Designing a minibinder against a Parcubacteria nucleotidyltransferase domain

A binder at this site has to cover exposed hydrocarbon while also accommodating the charged and polar groups around it. The target is a polymerase beta nucleotidyltransferase domain-containing protein from the Parcubacteria group, and the site combines leucine and valine side chains on a helix with nearby carboxylates, hydroxyls and loop backbone. All structures and binding effects described here are computed, and none is measured.

Target sequence: MDNMNILLSTDDIALRLKPLMERYGVQYAGVFGSQARGEAKPTSDIDLLVRFTATKSLLELVAIENAMSETVGRKVDLVTERSLHPYLKQNVLRDLKVVYDRS

Starting binder sequence: SMNKMPMLRAKRLYNLSRALSLGKRYIAYIENPKIRARLEAVKGELESIIERVKKAGSMEEIEAAYEDAEKLLEENDVANLQ

Predicted complex (target, then binder):
Amino acid sequence: MDNMNILLSTDDIALRLKPLMERYGVQYAGVFGSQARGEAKPTSDIDLLVRFTATKSLLELVAIENAMSETVGRKVDLVTERSLHPYLKQNVLRDLKVVYDRS
Amino acid sequence: SMNKMPMLRAKRLYNLSRALSLGKRYIAYIENPKIRARLEAVKGELESIIERVKKAGSMEEIEAAYEDAEKLLEENDVANLQ
């Protein structure tokens, strides 16, 4: 695992996650936080903002988050728009780098 | 071959704990008092189910508790209650 904590580019993350985005019905997704600012370390979590085409239960969200983490080899912290604190929303959107957009 | 009960317990507890963490994120922003009260009750029920998984004496008991959590969360779709 330690040697698997390679610092992936945002483009590499997008490429790896594309099949899962399609499988799980993602409408739109972007990375934010340290990954988006180019400040990520090999052990950094990947903050991923996701909008789904249909509602997911909490346990479904956990399953998707686990699958994404396994695919990229780093912990993905999956955030939906509904779970985003309004106070933090401006910062998230400012930093957001789109990795998937079905539209 | 292998004792699969500790592995199943750990896997189920991880997923339940993570679901609890995600649900707390949603509750933090709910202003409607009736919806907040319902979500707090769901949180309490999920915590009780987590304790059932911790204390379960068989794989069947673990899975039954996990199925109860699945039904609880499907019936109370936390992501849609905002």
């Amino acid at each position: 695992m330690d040697n698997m904590n390679i610092l992936l580019s945002t483009d590499d993350i997008a490429l790896r996650l594309k099949p899962l985005m399609e499988r799980y019905g993602v409408q739109y997704a972007g990375v934010f936080g340290s990954q988006a600012r180019g400040e990520a370390k090999p052990t950094s979590d990947i903050d991923l903002l996701v909008r789904f085409t249909a509602t997911k239960s909490l346990l479904e969200l956990v399953a998707i988050e686990n699958a994404m983490s396994e695919t990229v080899g780093r912990k993905v912290d999956l955030v939906t728009e509904r779970s985003l604190h309004p106070y933090l929303k401006q910062n998230v959107l400012r930093d957001l780098k789109v990795v998937y957009d079905r539209s | 071959s292998m004792n699969k009960m500790p592995m199943l317990r750990a896997k189920r507890l991880y997923n339940l704990s993570r679901a609890l963490s995600l649900g707390k994120r949603y509750i933090a922003y709910i202003e409607n008092p009736k919806i907040r009260a319902r979500l707090e009750a769901v949180k309490g029920e999920l915590e009780s189910i987590i304790e059932r998984v911790k204390k379960a004496g068989s794989m069947e008991e673990i899975e039954a508790a996990y199925e109860d959590a699945e039904k609880l969360l499907e019936e109370n779709d936390v992501a849609n209650l905002q």

In the starting model, the binder's first and third helices lie against target Leu58, Leu59 and Val62. The first helix also reaches target Glu65, Asn66, Asp77 and Thr80, and the stretch from Ser83 to His85. The binder's C-terminal loop runs past target Thr55 and Arg82. Each design is made from, and compared with, the best one so far, called the template. Edits always refer to binder positions.

Changing alanine 19 to isoleucine is predicted to weaken binding greatly. Ala19 sits on the first helix, with its methyl group against target Leu58 and Leu59. The variant has no reliably modelled complex, so its contacts are unknown, but a branched side chain may simply not fit between the helix and those leucines.

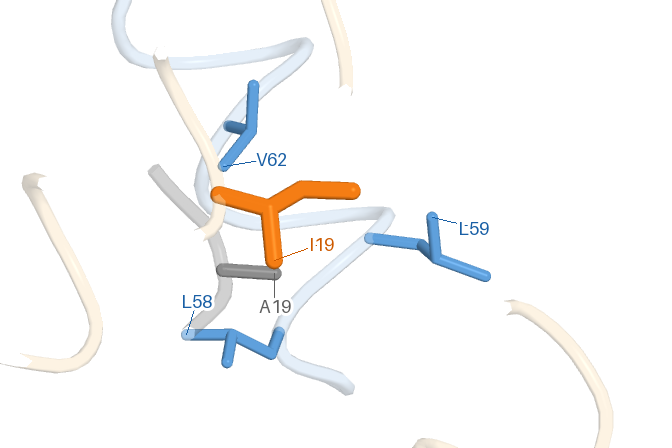
Alanine 19 to isoleucine near target Leu58, Leu59 and Val62, with the old side chain in gray, the new one in orange and target residues in blue. Here and below, any dashes link polar atoms that lie close in one sampled model; the text counts only contacts that most of the models share.

The design with alanine 19 to serine is also expected to be a much weaker binder, and its placement on the target is uncertain. Serine adds little bulk, but it would bring a hydroxyl up against the leucines, which offer no side-chain hydrogen bond to compensate for lost water.

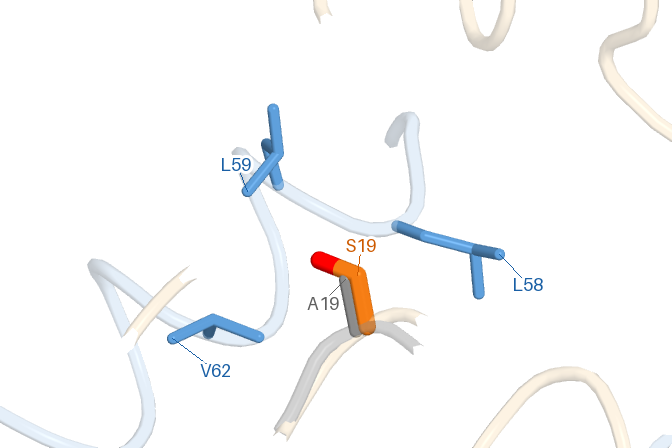
Alanine 19 to serine, overlaid on the template's pose, with target Leu58, Leu59 and Val62.

With glycine 23 to tryptophan, the design is predicted to bind far worse. Gly23 lies one helical turn beyond Ala19 and only grazes target Leu58. No dependable binding arrangement emerges, and a plausible reading is that the helix passes too close to the target to admit an indole ring.

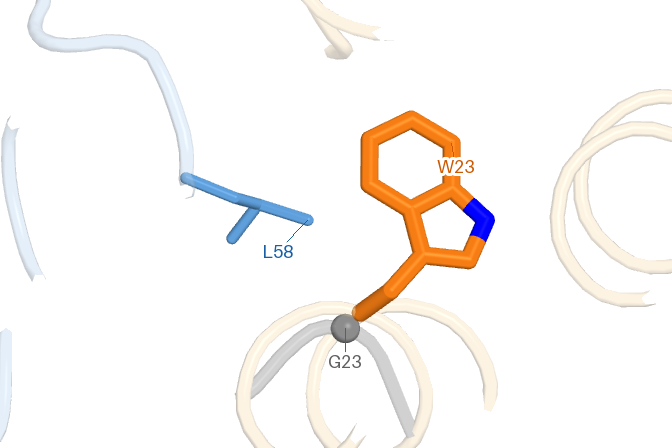
Glycine 23 to tryptophan, superimposed on the template's pose, beside target Leu58.

Asparagine 15 to serine is expected to reduce affinity. In the template, this first-helix asparagine rests against target Val62 and forms a hydrogen bond with target Asn66. The shorter serine may be unable to do both, although the variant's position is too uncertain to confirm this.

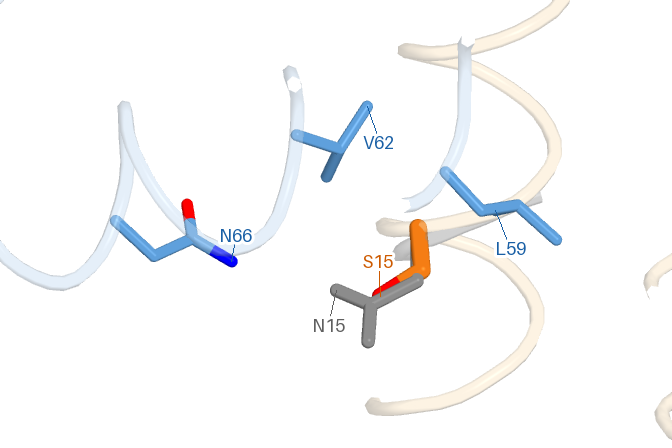
Asparagine 15 to serine, shown with target Leu59, Val62 and Asn66.

Combining leucine 16 to aspartate with tyrosine 66 to histidine gives a much poorer predicted binder. The original residues contact target Leu59 from the first and third helices, respectively. A carboxylate and a smaller polar ring are unlikely to cover a leucine as well, but the model settles on no clear complex and the two effects cannot be separated.

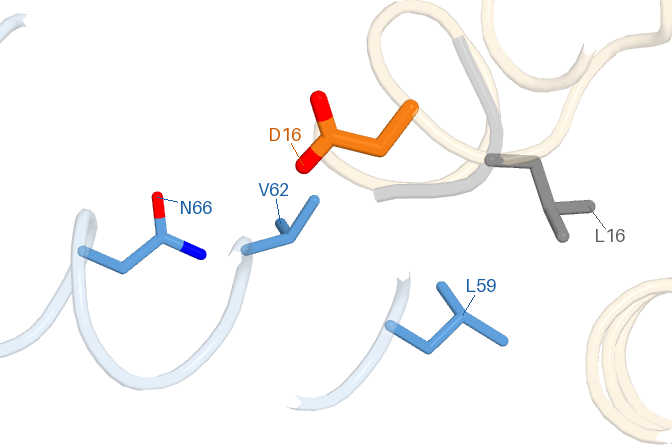
Leucine 16 to aspartate, placed on the template's pose, with target Leu59, Val62 and Asn66.

A design carrying leucine 73 to isoleucine and valine 78 to serine is predicted to bind worse. Leu73 on the third helix lies against target Leu58 and Leu59, while Val78 covers Leu58 from the following loop. Isoleucine moves the branch point toward the backbone and serine gives up nonpolar surface. Either could loosen the fit, though no trustworthy geometry is available to check.

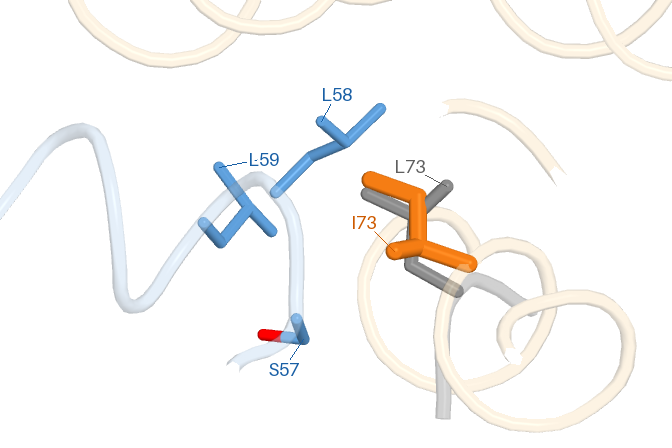
Leucine 73 to isoleucine next to target Ser57, Leu58 and Leu59.

Tyrosine 26 to glutamine leaves predicted binding about the same. The tyrosine, on the first helix, contacts target Leu58 and Ser83 and hydrogen-bonds to target Thr80. Glutamine merely brushes Leu58 and Ser83 and lacks that bond, which suggests that these interactions contribute less than their appearance implies. The template keeps tyrosine.

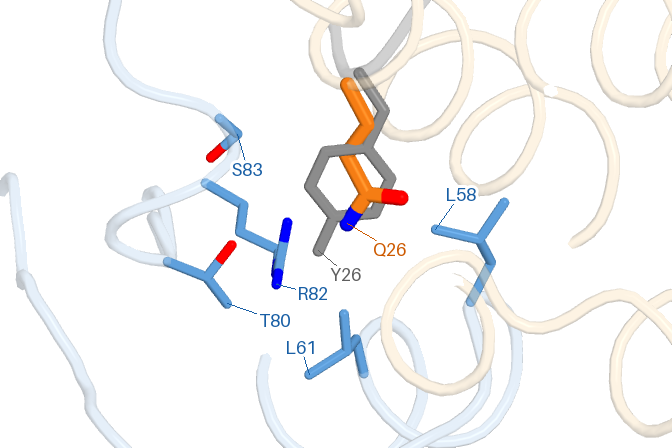
Tyrosine 26 to glutamine among target Leu58, Leu61, Thr80, Arg82 and Ser83.

Alanine 19 to valine is expected to reduce affinity sharply, and the variant cannot be placed with confidence. Valine is nonpolar and smaller than isoleucine, yet it still adds two methyl groups close to the backbone. The space beside target Leu58 and Leu59 seems too tight even for that.

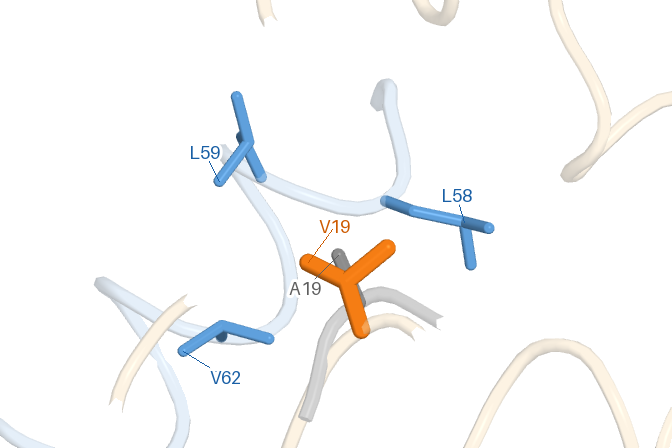
Alanine 19 to valine, with target Leu58, Leu59 and Val62 alongside.

Together, arginine 18 to tyrosine and alanine 19 to tyrosine are predicted to weaken binding severely. Arg18 on the first helix lays its chain against target Val62 and forms salt bridges with target Glu65 and Asp77. The edits remove that positive charge and put a ring where smaller replacements already fare badly. The resulting complex is unreliable, and either edit could account for the loss.

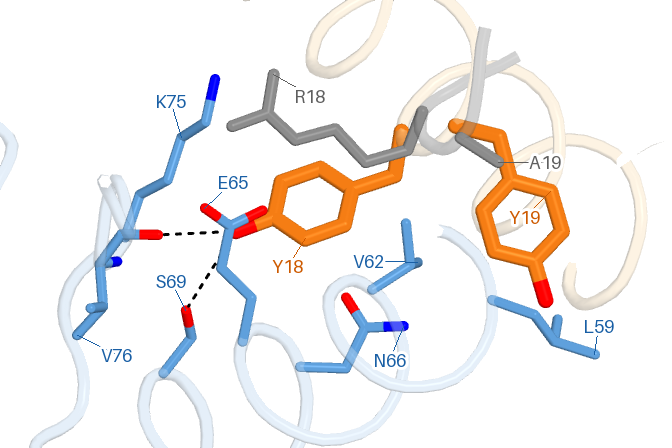
Arginine 18 to tyrosine and alanine 19 to tyrosine, with target residues including Leu59, Val62, Glu65 and Asn66.

The design with leucine 81 to glutamine is predicted to bind better. Neither residue keeps a consistent contact with the target from this spot in the C-terminal loop, and binder Asn80 loses its hydrogen bond to target Thr55. The contacts do not explain the gain, though a polar residue may better suit the loop. This design becomes the template.

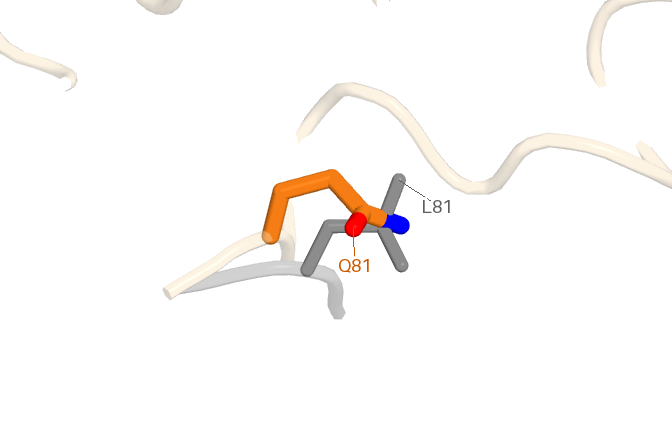
Leucine 81 to glutamine, with no target residue near enough to be drawn.

On the new template, alanine 79 to glutamine yields a poorer predicted binder. The loop alanine only skims target Lys56, Leu58, Leu61 and Arg82. Glutamine settles against target Thr80, with a backbone hydrogen bond to Arg82. Binder Tyr29 gains contact with target Ser83, while binder Tyr26 loses its bond to Thr80. The glutamine may be competing for space there, and the edit is not kept.

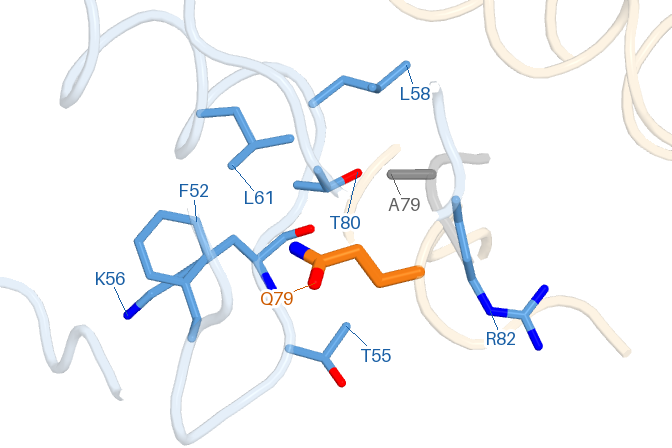
Alanine 79 to glutamine amid target residues including Thr55, Lys56, Leu58, Thr80 and Arg82.

Glutamate 74 to serine makes essentially no difference to predicted affinity. Both side chains sit on the third helix at the fringe of the interface, just reaching target Ser57. Binder Tyr29 picks up a hydrogen bond to the backbone of target His85 with no evident benefit, and the template is unchanged.

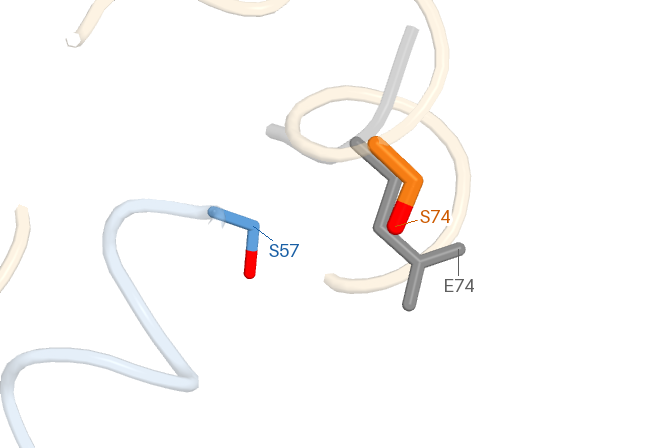
Glutamate 74 to serine beside target Ser57.

Glutamate 70 to lysine, paired with glutamate 74 to leucine, is expected to make a far weaker binder. These third-helix glutamates have only glancing contact with target Leu59 and Ser57, respectively, and the variant has no well-defined bound position. The old contacts do not account for so large a loss. Since serine is tolerated at 74, the cause may be the charge reversal at 70, the added leucine or both.

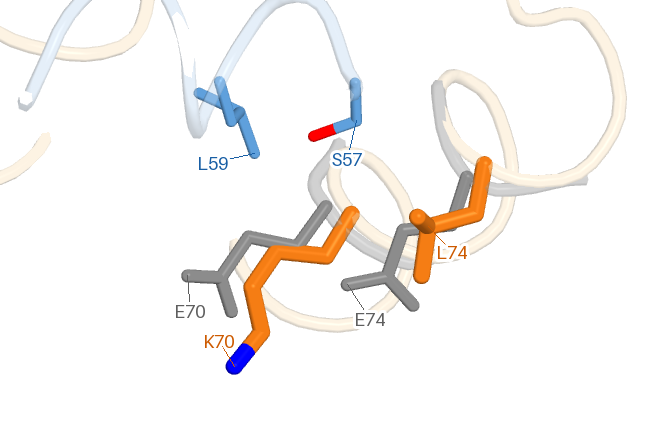
Glutamate 70 to lysine and glutamate 74 to leucine, with target Ser57 and Leu59.

Alanine 19 to isoleucine, now made on the Gln81 template, is again predicted to bind much worse. Here the model does give a complex, with isoleucine touching target Val62 as well as Leu58 and Leu59. Binder Tyr29 and Ala79 gain contacts with target Ser83 and Leu58, and the backbones of binder Gln81 and target Lys56 form a hydrogen bond. However, binder Leu16 leaves target Leu59, and binder Tyr26 parts from target Leu58 and Thr80. The extra bulk appears to push neighboring residues out of place.

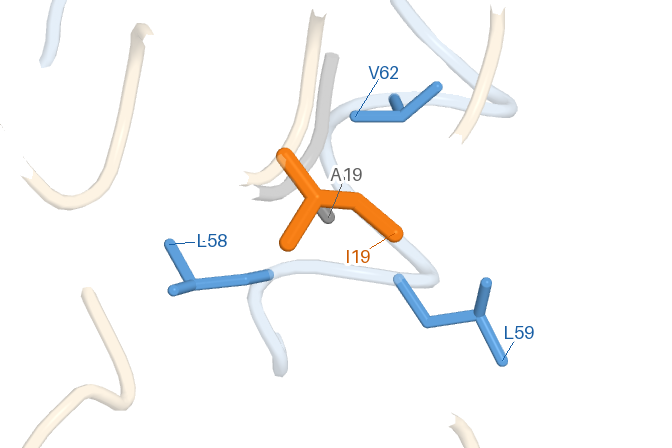
Alanine 19 to isoleucine in the Gln81 background, with target Leu58, Leu59 and Val62.

Tyrosine 66 to phenylalanine is predicted to weaken binding greatly. The ring still lies against target Leu59, and the only interaction lost is between binder Tyr26 and target Thr80. That is a thin explanation, since the Gln26 design does without the same bond. The hydroxyl may help position the third helix within the binder, but the contacts leave the cause open.

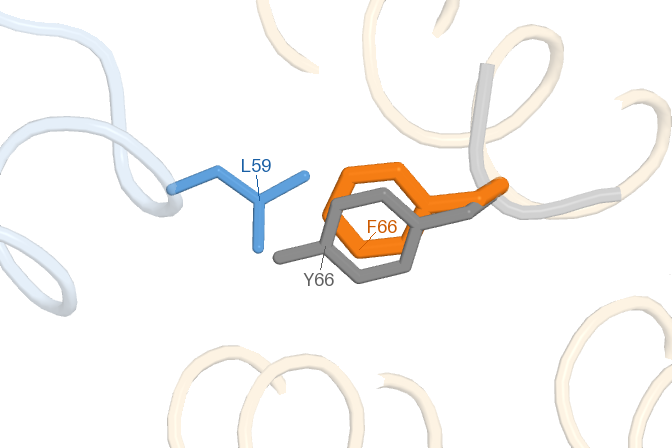
Tyrosine 66 to phenylalanine next to target Leu59.

Isoleucine 30 to glutamate together with alanine 79 to glutamine is expected to enhance affinity. Position 30, in the loop after the first helix, has no lasting target contact with either residue. Gln79 now lies against target Thr55 and Lys56 and hydrogen-bonds to the Lys56 backbone. Binder Tyr29 gains contact with target Ser83, and binder Asn80 moves off Thr55. Because Gln79 alone is unfavorable on the same template, Glu30 seems to matter indirectly, although it is not tested by itself. Both edits enter the template.

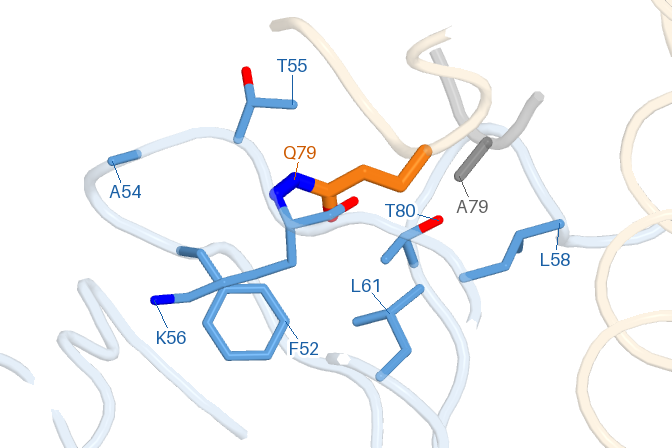
Alanine 79 to glutamine in the design that also carries Glu30, with target residues including Thr55, Lys56, Leu58 and Thr80.

With leucine 73 to tryptophan, the design is a far poorer predicted binder. The indole keeps contact with target Leu58 and Leu59 and extends to Ser57, while binder Leu22 comes up against target Leu58 and Leu61. Binder Glu74 also moves away from the like-charged target Glu60. Against these changes, binder Arg18 loses its salt bridge to target Asp77, and binder Val78 loses its hold on target Leu58. The large ring probably shifts the binder out of its close fit.

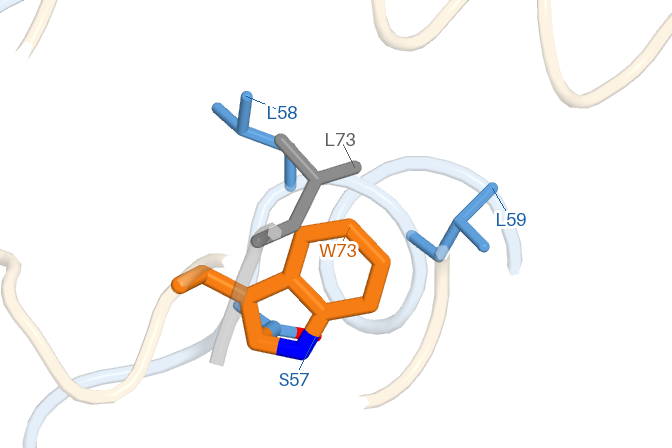
Leucine 73 to tryptophan against target Ser57, Leu58 and Leu59.

Arginine 18 to glutamate plus glutamine 79 to asparagine is expected to reduce affinity drastically. Glu18 still touches target Val62, but the salt bridges are gone and its negative charge now sits near target Glu65. The shorter Asn79 loses the bond to the target Lys56 backbone and scarcely reaches target Thr55 and Arg82. Binder Leu22 gains contact with target Leu58. Repulsion and lost reach are both plausible causes, and this design cannot apportion them.

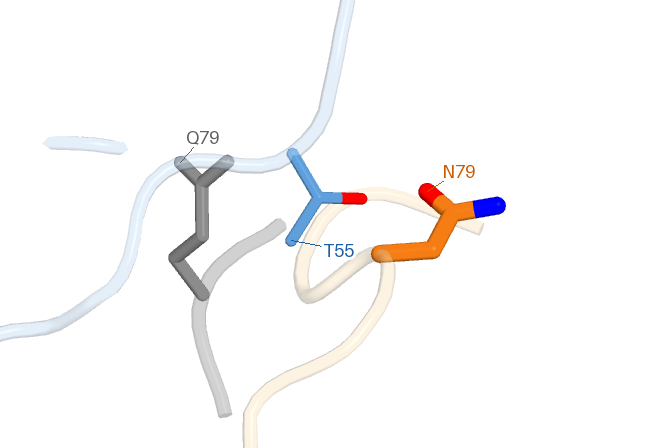
Glutamine 79 to asparagine near target Thr55, with the template overlaid on the variant's pose.

Tyrosine 29 to alanine is predicted to strengthen binding. At the end of the first helix, the tyrosine spreads across target Ser83, Leu84, His85 and Pro86, whereas alanine touches only Ser83. Binder Glu31 now reaches target Pro86, and binder Arg25 gives up its contact with Ser83. Removing the ring may let this end of the binder settle more comfortably, and the edit is kept.

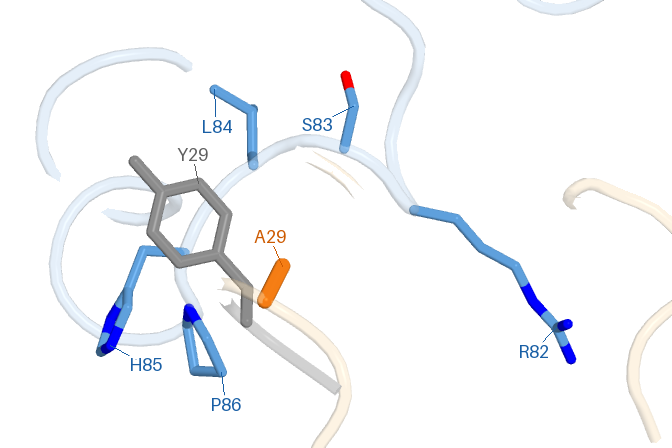
Tyrosine 29 to alanine beside target Arg82, Ser83, Leu84, His85 and Pro86.

This design is the best overall. It carries tyrosine 29 to alanine, isoleucine 30 to glutamate, alanine 79 to glutamine and leucine 81 to glutamine. Its interface is modelled with confidence, and it is predicted to bind far better than the starting design.

Final binder sequence: SMNKMPMLRAKRLYNLSRALSLGKRYIAAEENPKIRARLEAVKGELESIIERVKKAGSMEEIEAAYEDAEKLLEENDVQNQQ

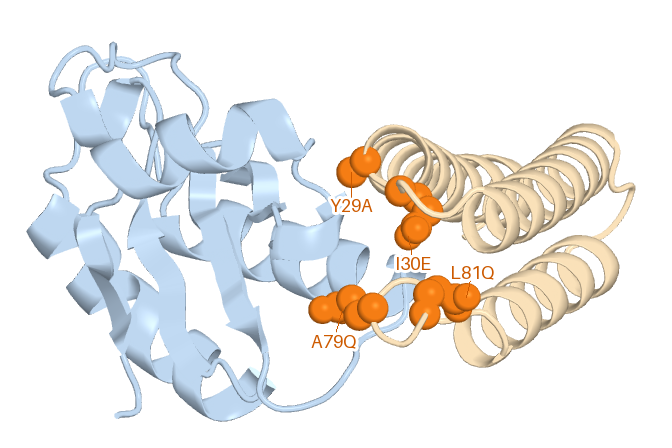
The whole final complex, with the target in pale blue, the binder in pale orange and side chains that differ from the start as orange spheres.

The predictions favor a close-fitting nonpolar surface over target Leu58 and Leu59. On the binder, that means alanine at 19, glycine rather than a bulky residue at 23, leucine at 73, and tyrosine at 66 with its hydroxyl intact. Leu16 and Val78 complete this surface, though they are changed only alongside other edits. Next to it, the models favor Asn15 for reaching target Asn66 and, on evidence from paired edits, a positive Arg18 facing target Glu65 and Asp77. Binder Arg25 also pairs with target Asp77 but is untested.

The predicted gains come at the margins, from a small residue at 29, a polar glutamine at 81, and glutamine at 79 when accompanied by glutamate at 30. Position 26 tolerates glutamine, and position 74 tolerates serine. The predictions argue against added bulk or polarity at 19, large rings at 23 or 73, a negative charge facing target Glu65, and Lys70 combined with Leu74. At this site, they reward preserving the central fit more than adding contacts.